# Fitting a nanobody to an XRE family regulator

The surface this nanobody covered ran along one helix of its target, across a short acidic loop and into the start of the next helix, with another helix at its edge. It mixed charged side chains with a few hydrophobic ones. The target was a bacterial transcriptional regulator of the XRE family.

Target sequence: MTKKELIGARIKSLRNSKNITQEQLSERTGINPKYLSSIERGKENPTLNTLIRLSETLDVDLWEVFEFVQEESPVMRKNLLISLINEANDEQLKLAVKIFRAIMH

Starting nanobody: QVQLVESGGGLVRPGGSLRLSCAASGSTFGLSPMGWYRQAPGKQRELVARILSDGVTNYADSVKGRFTISRDNAKNAVYLQMNSLKPEDTAVYYCNARNVLLRGGNYWGQGTQVTVSS

Predicted structure:
């Protein structure tokens, strides 16, 4: 998957987790419905302002839009996790260890 | 760090009007959206109205046509004009503001009581 496809899929996932249809999101953001559909399918290069508006409307932090749940390869998933670990504070690391232990059992 | 201070709540008769105000202070750079949620006794907090920094609004269906949200970006203030009030509008009203550029940039006021009663 391309980076645009990963971002689009993440936006779709966030929208679905909030039980918001594409039509509702289009209306609430003012983004053209066909353009929003193209963004979610990874066919567009949305501006920073568009991503900010989506974050505001979906009631999520902007960084969550970039928190991909599907990566193209195991190497990319590993590198993402290493990056998150390097940025985490002590409390986040404690939680991350508990989660990984639970997953690995 | 952002502090939100609400004002304008009170007791009003059905059909009356109230205007809620909320002013943000502290690190107020980049607040969008700003808005109002309400919580009636025994119910979950629900969105009433939100307004983005560019003026785009979103309203709950139950208040469309009766409530109008507005904001003053220079003052970092948001207002809710509440007309044709009904007993069903009785709730604690909370001001909310977000900075989506920050992790955890989601701020709430202490709430102001609105009571619509004969």
């Amino acid at each position: 998957m391309t980076k645009k496809e990963l971002i689009g899929a993440r936006i779709k996932s966030l929208r679905n987790s909030k039980n918001i249809t594409q039509e509702q999101l289009s209306e609430r953001t003012g983004i053209n419905p066909k353009y929003l559909s193209s963004i979610e399918r990874g066919k567009e290069n949305p501006t920073l302002n568009t991503l900010i508006r989506l974050s505001e409307t979906l009631d999520v932090d902007l960084w969550e839009v970039f928190e991909f749940v599907q990566e193209e390869s195991p190497v990319m998933r590993k590198n993402l996790l290493i990056s998150l670990i390097n940025e985490a504070n002590d409390e986040q690391l404690k939680l991350a260890v508990k989660i990984f232990r639970a997953i690995m059992h | 760090q952002v502090q939100l201070v609400e004002s304008g709540g009170g007791l009003v008769r059905p059909g009356g009007s109230l205007r809620l105000s909320c002013a943000a202070s502290g690190s107020t750079f980049g607040l969008s959206p700003m808005g109002w949620y309400r919580q009636a006794p025994g119910k979950q907090r629900e969105l009433v109205a939100r307004i983005l920094s560019d003026g785009v609004t979103n309203y709950a269906d139950s208040v469309k046509g009766r409530f109008t949200i507005s904001r003053d970006n220079a003052k970092n203030a948001v207002y809710l004009q509440m007309n044709s009030l009904k007993p069903e509008d009785t709730a604690v009203y909370y001001c909310n503001a977000r900075n989506v550029l920050l992790r955890g940039g989601n701020y709430w006021g202490q709430g102001t009581q609105v009571t619509v009663s004969s």

All structures and outcomes here were computed, and none was measured in an experiment. Each mutant was made from the best design so far, the incumbent, and compared with it. Residues are numbered sequentially along each chain, without an antibody numbering scheme.

## R98K

R98K, in CDR3, was predicted to diminish binding sharply. The binder's Arg98 had formed salt bridges with target Asp59 and Asp61, hydrogen-bonded to the backbone of Asp59 and rested against Val60. Lysine keeps the charge but lacks arginine's broad array of hydrogen-bond donors, which may have mattered in this design. The mutant could not be placed reliably, so the starting design stayed.

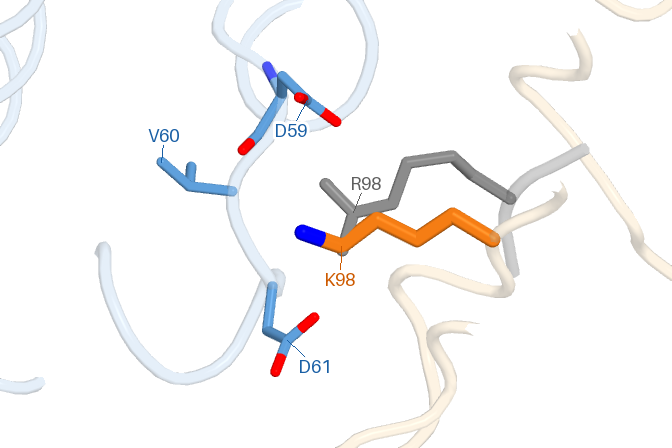
R98K beside target Asp59, Val60 and Asp61, with the old side chain gray, the new one orange and target residues blue. Each close-up shows one of several predicted models, with close polar atoms joined by dashes; some don't hold up in repeat predictions, and the text doesn't count them.

## V56I and R103P

Together, V56I in CDR2 and R103P in CDR3 ranked higher. The binder's Val56 had only grazed target Arg28 and Arg53, whereas the larger isoleucine packed against Arg53. Pro103 lay against target Trp63 as the arginine had, and may have stiffened the loop.

Elsewhere, binder Leu52 reached target Glu56 and binder Asn58 hydrogen-bonded to the backbone of target Arg28. Binder Arg50 lost its bond to the target's Glu56 backbone, and Arg98 left Val60. Neither replacement could claim the credit alone, and both entered the new incumbent.

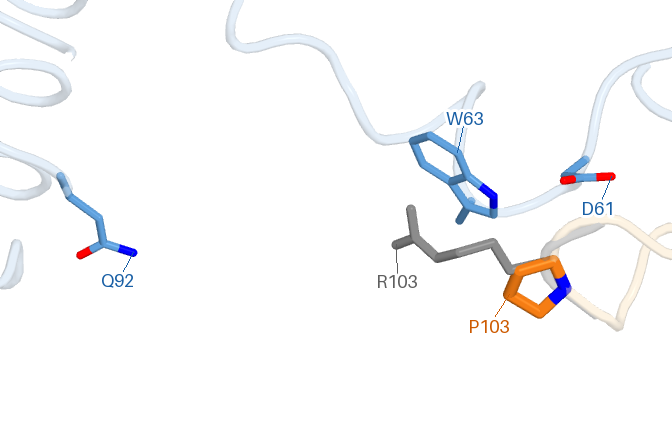
R103P with target Asp61, Trp63 and Gln92.

## S32T, R50Y and G104K

The combination of S32T, R50Y and G104K was a large predicted loss, with no dependable pose. All three original residues had made hydrogen bonds to the target: Ser32 to Glu56, Arg50 to the Thr57 backbone, and Gly104, through its own backbone, to Asp61. Added bulk could have disturbed any of these.

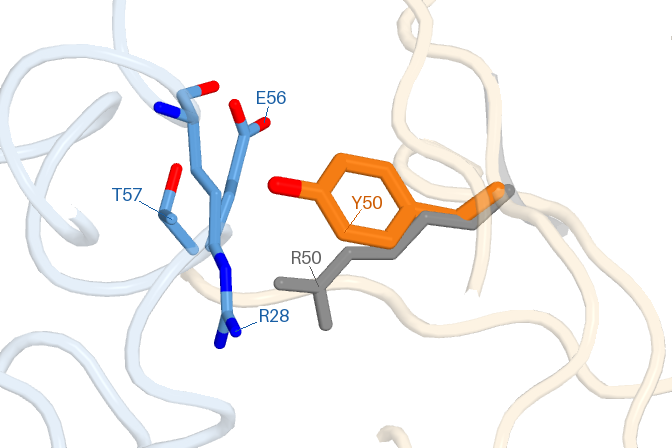
R50Y laid onto the earlier design's pose, near target Arg28, Glu56 and Thr57.

## L52F and D54S

This CDR2 mutant, carrying L52F and D54S, ranked far lower. The binder's Leu52 had packed against target Arg53 and Glu56, while its Asp54 paired with the charge of Arg53. Serine cannot form that salt bridge, and phenylalanine may have fitted poorly, but no convincing complex emerged to tell the two apart.

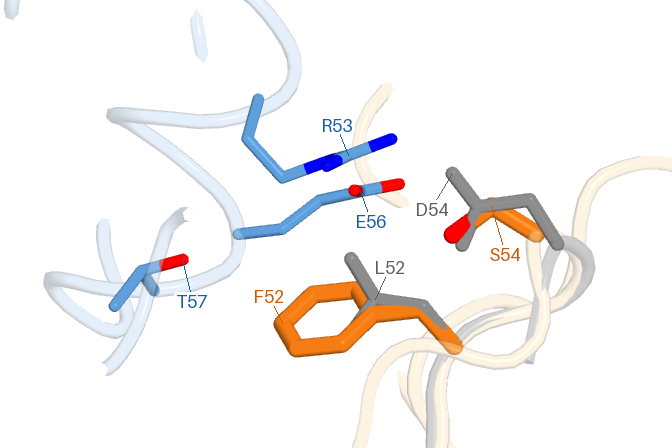
L52F and D54S overlaid on the earlier pose, with target Arg53, Glu56 and Thr57.

## R50F and V100Y

Introducing R50F and V100Y was predicted to be very harmful, and left the binder's position uncertain. Phenylalanine could not supply the hydrogen bond from binder Arg50 to the target's Thr57 backbone. Binder Val100 had nestled against target Ser55 and Glu56, making a backbone-to-backbone hydrogen bond with Leu62, and a tyrosine ring may have crowded that close approach.

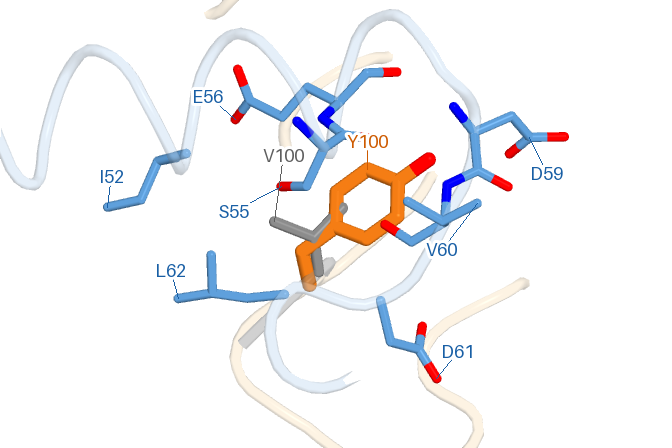
V100Y overlaid on the earlier pose, among target Ile52, Ser55, Glu56 and Asp59 through Leu62.

## P33N

P33N, in CDR1, ranked far below the incumbent. The binder's Pro33 had leaned on target Glu56, and the asparagine mutant found no trustworthy pose. A short, neutral amide perhaps gave up proline's packing and rigidity while offering little in return.

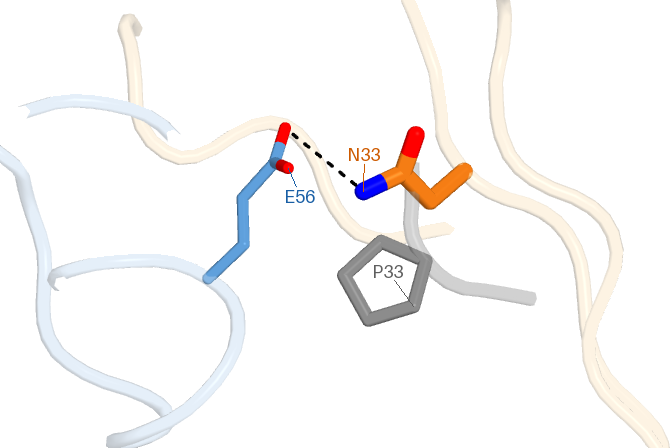
P33N next to target Glu56.

## I56T, P103R and N106D

A steep predicted loss followed I56T, P103R and N106D, and the complex could not be modelled with confidence. Threonine put a smaller, polar group where binder Ile56 had covered target Arg53. Arg103 restored the starting residue beside target Trp63. Binder Asn106 had made no lasting contact, though aspartate added negative charge to a loop facing an acidic patch. The cause remained unresolved.

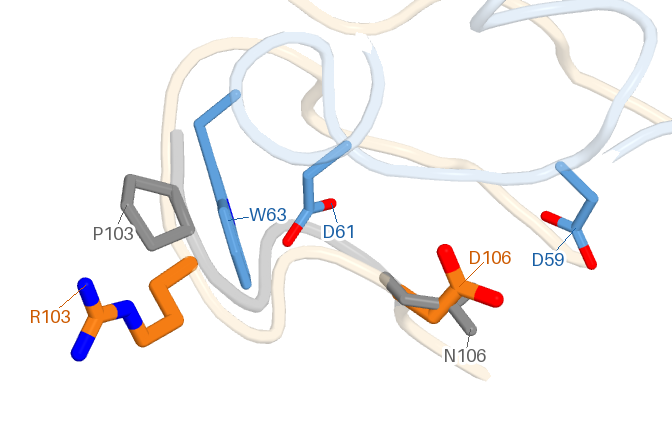
P103R and N106D overlaid on the earlier pose, with target Asp59, Asp61 and Trp63.

## P33K

P33K was predicted to boost binding. Like proline, the binder's Lys33 packed against target Glu56, but it also hydrogen-bonded to that residue's backbone and formed a salt bridge with Asp59. Length and positive charge, both missing from asparagine, probably suited this acidic spot.

Binder Ser53 gained hydrogen bonds to target Glu56 as Ser32 lost its own, and binder Arg98 packed against target Asp59. This mutant became the incumbent.

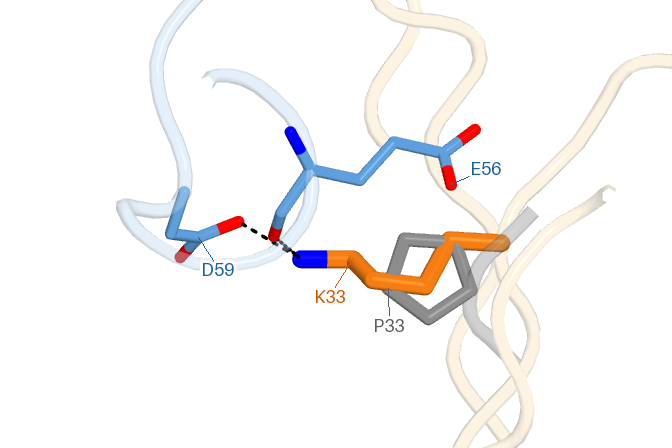
P33K with target Glu56 and Asp59.

## D54Q and G105A

With D54Q and G105A, the design ranked much lower and had no reliable pose. Glutamine removed the charge that binder Asp54 had offered to target Arg53. Binder Gly105 had no consistent target contact, which made the lost salt bridge the likelier cause.

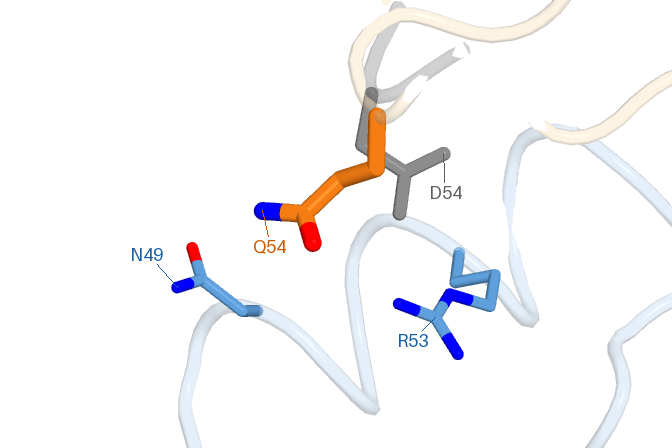
D54Q overlaid on the earlier pose, near target Asn49 and Arg53.

## D54Q

On its own, D54Q was also a large predicted loss, again without a credible complex. This replacement was therefore enough to produce the drop. Both glutamine and, in a paired change, serine had now fared badly here, suggesting that target Arg53 needed a negatively charged partner.

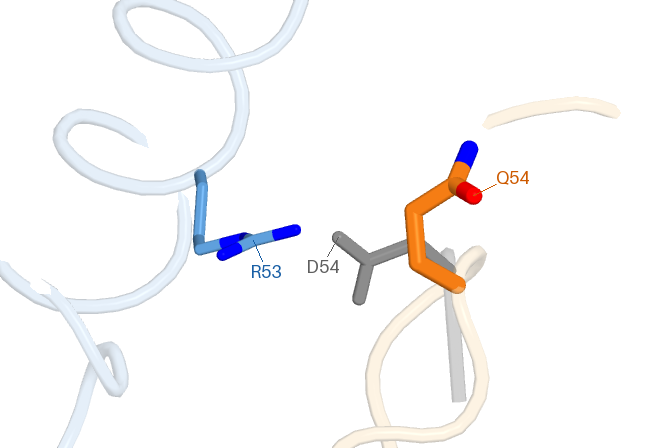
D54Q overlaid on the earlier pose, facing target Arg53.

## L31G, K33R and G105A

L31G, K33R and G105A together brought a predicted gain. The binder's Arg33 kept lysine's contacts with target Glu56 and Asp59. Gly31 only brushed Glu56, as leucine had, and Ala105 made no steady contact.

The differences lay elsewhere: binder Lys64, in the framework, formed a salt bridge with target Glu27, and binder Leu101 reached target Leu62, while Arg98 stopped packing against Asp59. The local contacts did not reveal which replacement helped. All three were carried forward.

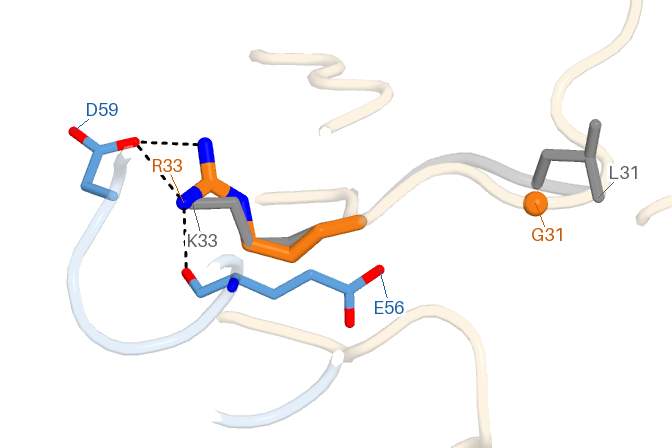
K33R and L31G with target Glu56 and Asp59.

## I56S

I56S was predicted to diminish binding greatly. Where the binder's isoleucine had packed against target Arg53, serine hardly reached it, suggesting that nonpolar bulk mattered there. The binder's Asp61 also came near the like-charged target Glu27. Binder Arg50 moved away from target Arg28, but easing that repulsion evidently did not compensate.

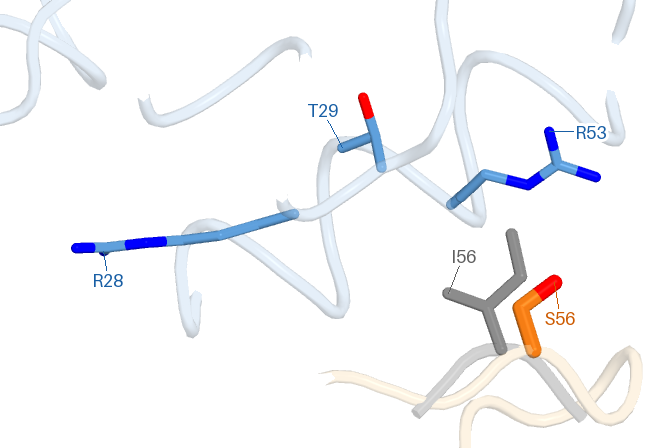
I56S with target Arg28, Thr29 and Arg53.

## S53R and P103L

The mutant with S53R and P103L ranked lower. The binder's new Arg53 packed against target Ile52 and Glu56 and kept its backbone hydrogen bond to Glu56, but lost the one from serine's side chain. Leu103 gave up proline's contact with target Trp63 and merely skimmed Asp61. Binder Gly104 also lost its bond to target Asp61, so a shifted CDR3 may have contributed.

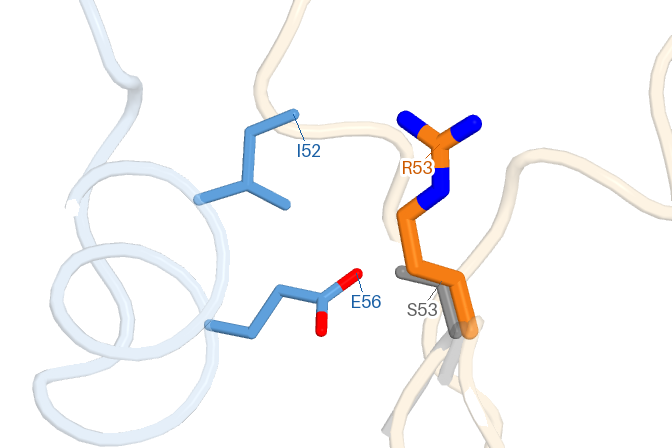
S53R with target Ile52 and Glu56, the old binder laid onto the new pose.

## R98G

R98G was predicted to be strongly harmful. Glycine made no steady contact with the target, abandoning the salt bridges to Asp59 and Asp61, the backbone hydrogen bond and the packing on Val60. The acidic loop had apparently lost a key partner.

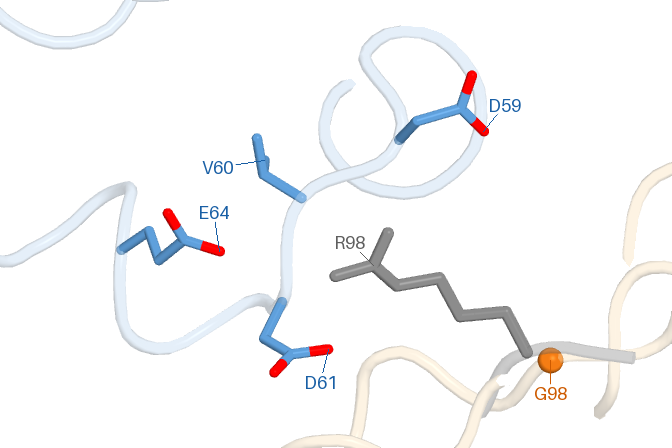
R98G with target Asp59, Val60, Asp61 and Glu64.

## V100Q and L102A

Pairing V100Q with L102A gave a predicted loss. The binder's Gln100 preserved valine's packing against target Ser55, Glu56 and Asp61, along with the backbone bond to Leu62. Ala102 lost leucine's faint touch on Asp61. Binder Asp54 gained packing against target Arg53, but the bond from binder Gly104 to target Asp61 disappeared again, a possible reason for the decline.

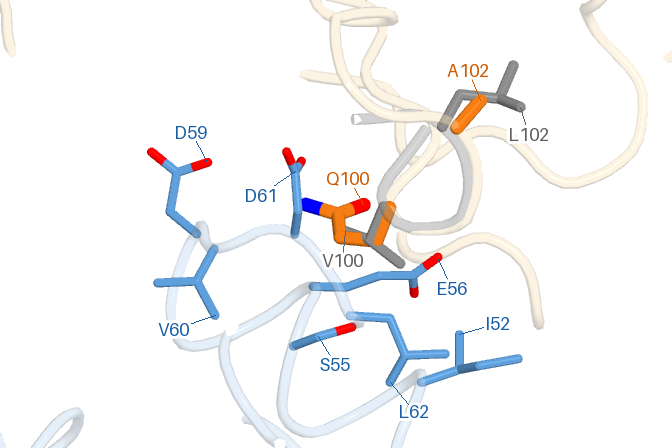
V100Q and L102A among target Ile52, Ser55, Glu56 and Asp59 through Leu62.

## R98K

In this background, R98K was predicted to be harmless, ranking about level with the incumbent, which stayed. The binder's Lys98 kept a salt bridge to target Asp61 and packed against Asp59 and Val60, but lost the salt bridge and backbone bond to Asp59. The same replacement had been a large predicted loss in the starting design. Binder Arg33 now also paired with Asp59 and may have covered the gap, although other residues had changed too.

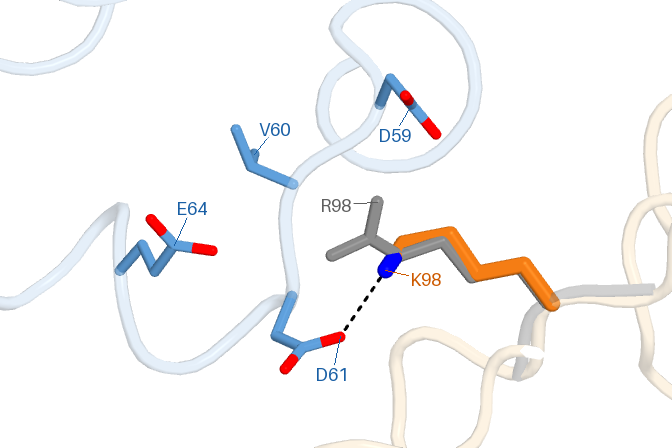
R98K with target Asp59, Val60, Asp61 and Glu64.

## What this target wants from a binder

The best design carried L31G, P33R, V56I, R103P and G105A. It ranked far higher than the start, though its predicted interface was only moderately confident.

Final nanobody: QVQLVESGGGLVRPGGSLRLSCAASGSTFGGSRMGWYRQAPGKQRELVARILSDGITNYADSVKGRFTISRDNAKNAVYLQMNSLKPEDTAVYYCNARNVLLPGANYWGQGTQVTVSS

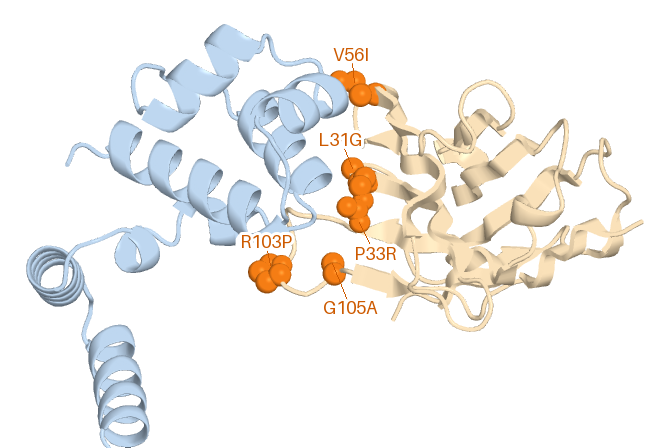
The final complex, with the target pale blue, the binder pale orange and side chains that differ from the start as orange spheres.

The predictions favored long, positive side chains at binder positions 33 and 98, facing target Glu56, Asp59 and Asp61. Lysine or arginine served at 33, while arginine was the safer choice at 98. Around target Arg53, they favored a negative charge at binder position 54 and nonpolar packing from Ile56, with Leu52 alongside.

In CDR3, the best design held Val100 against the target helix, Leu101 on target Ile52 and Leu62, and Pro103 on target Trp63. Backbone hydrogen bonds from binder Val100 and Gly104 to target Leu62 and Asp61 completed that contact.

The clearest things to avoid, by these predictions, were a neutral residue at binder position 54, serine at 56, asparagine at 33 and glycine at 98. Aromatic replacements at 50, 52 and 100 appeared only in mutants that ranked far lower, but always alongside other changes, so the case against them was weaker.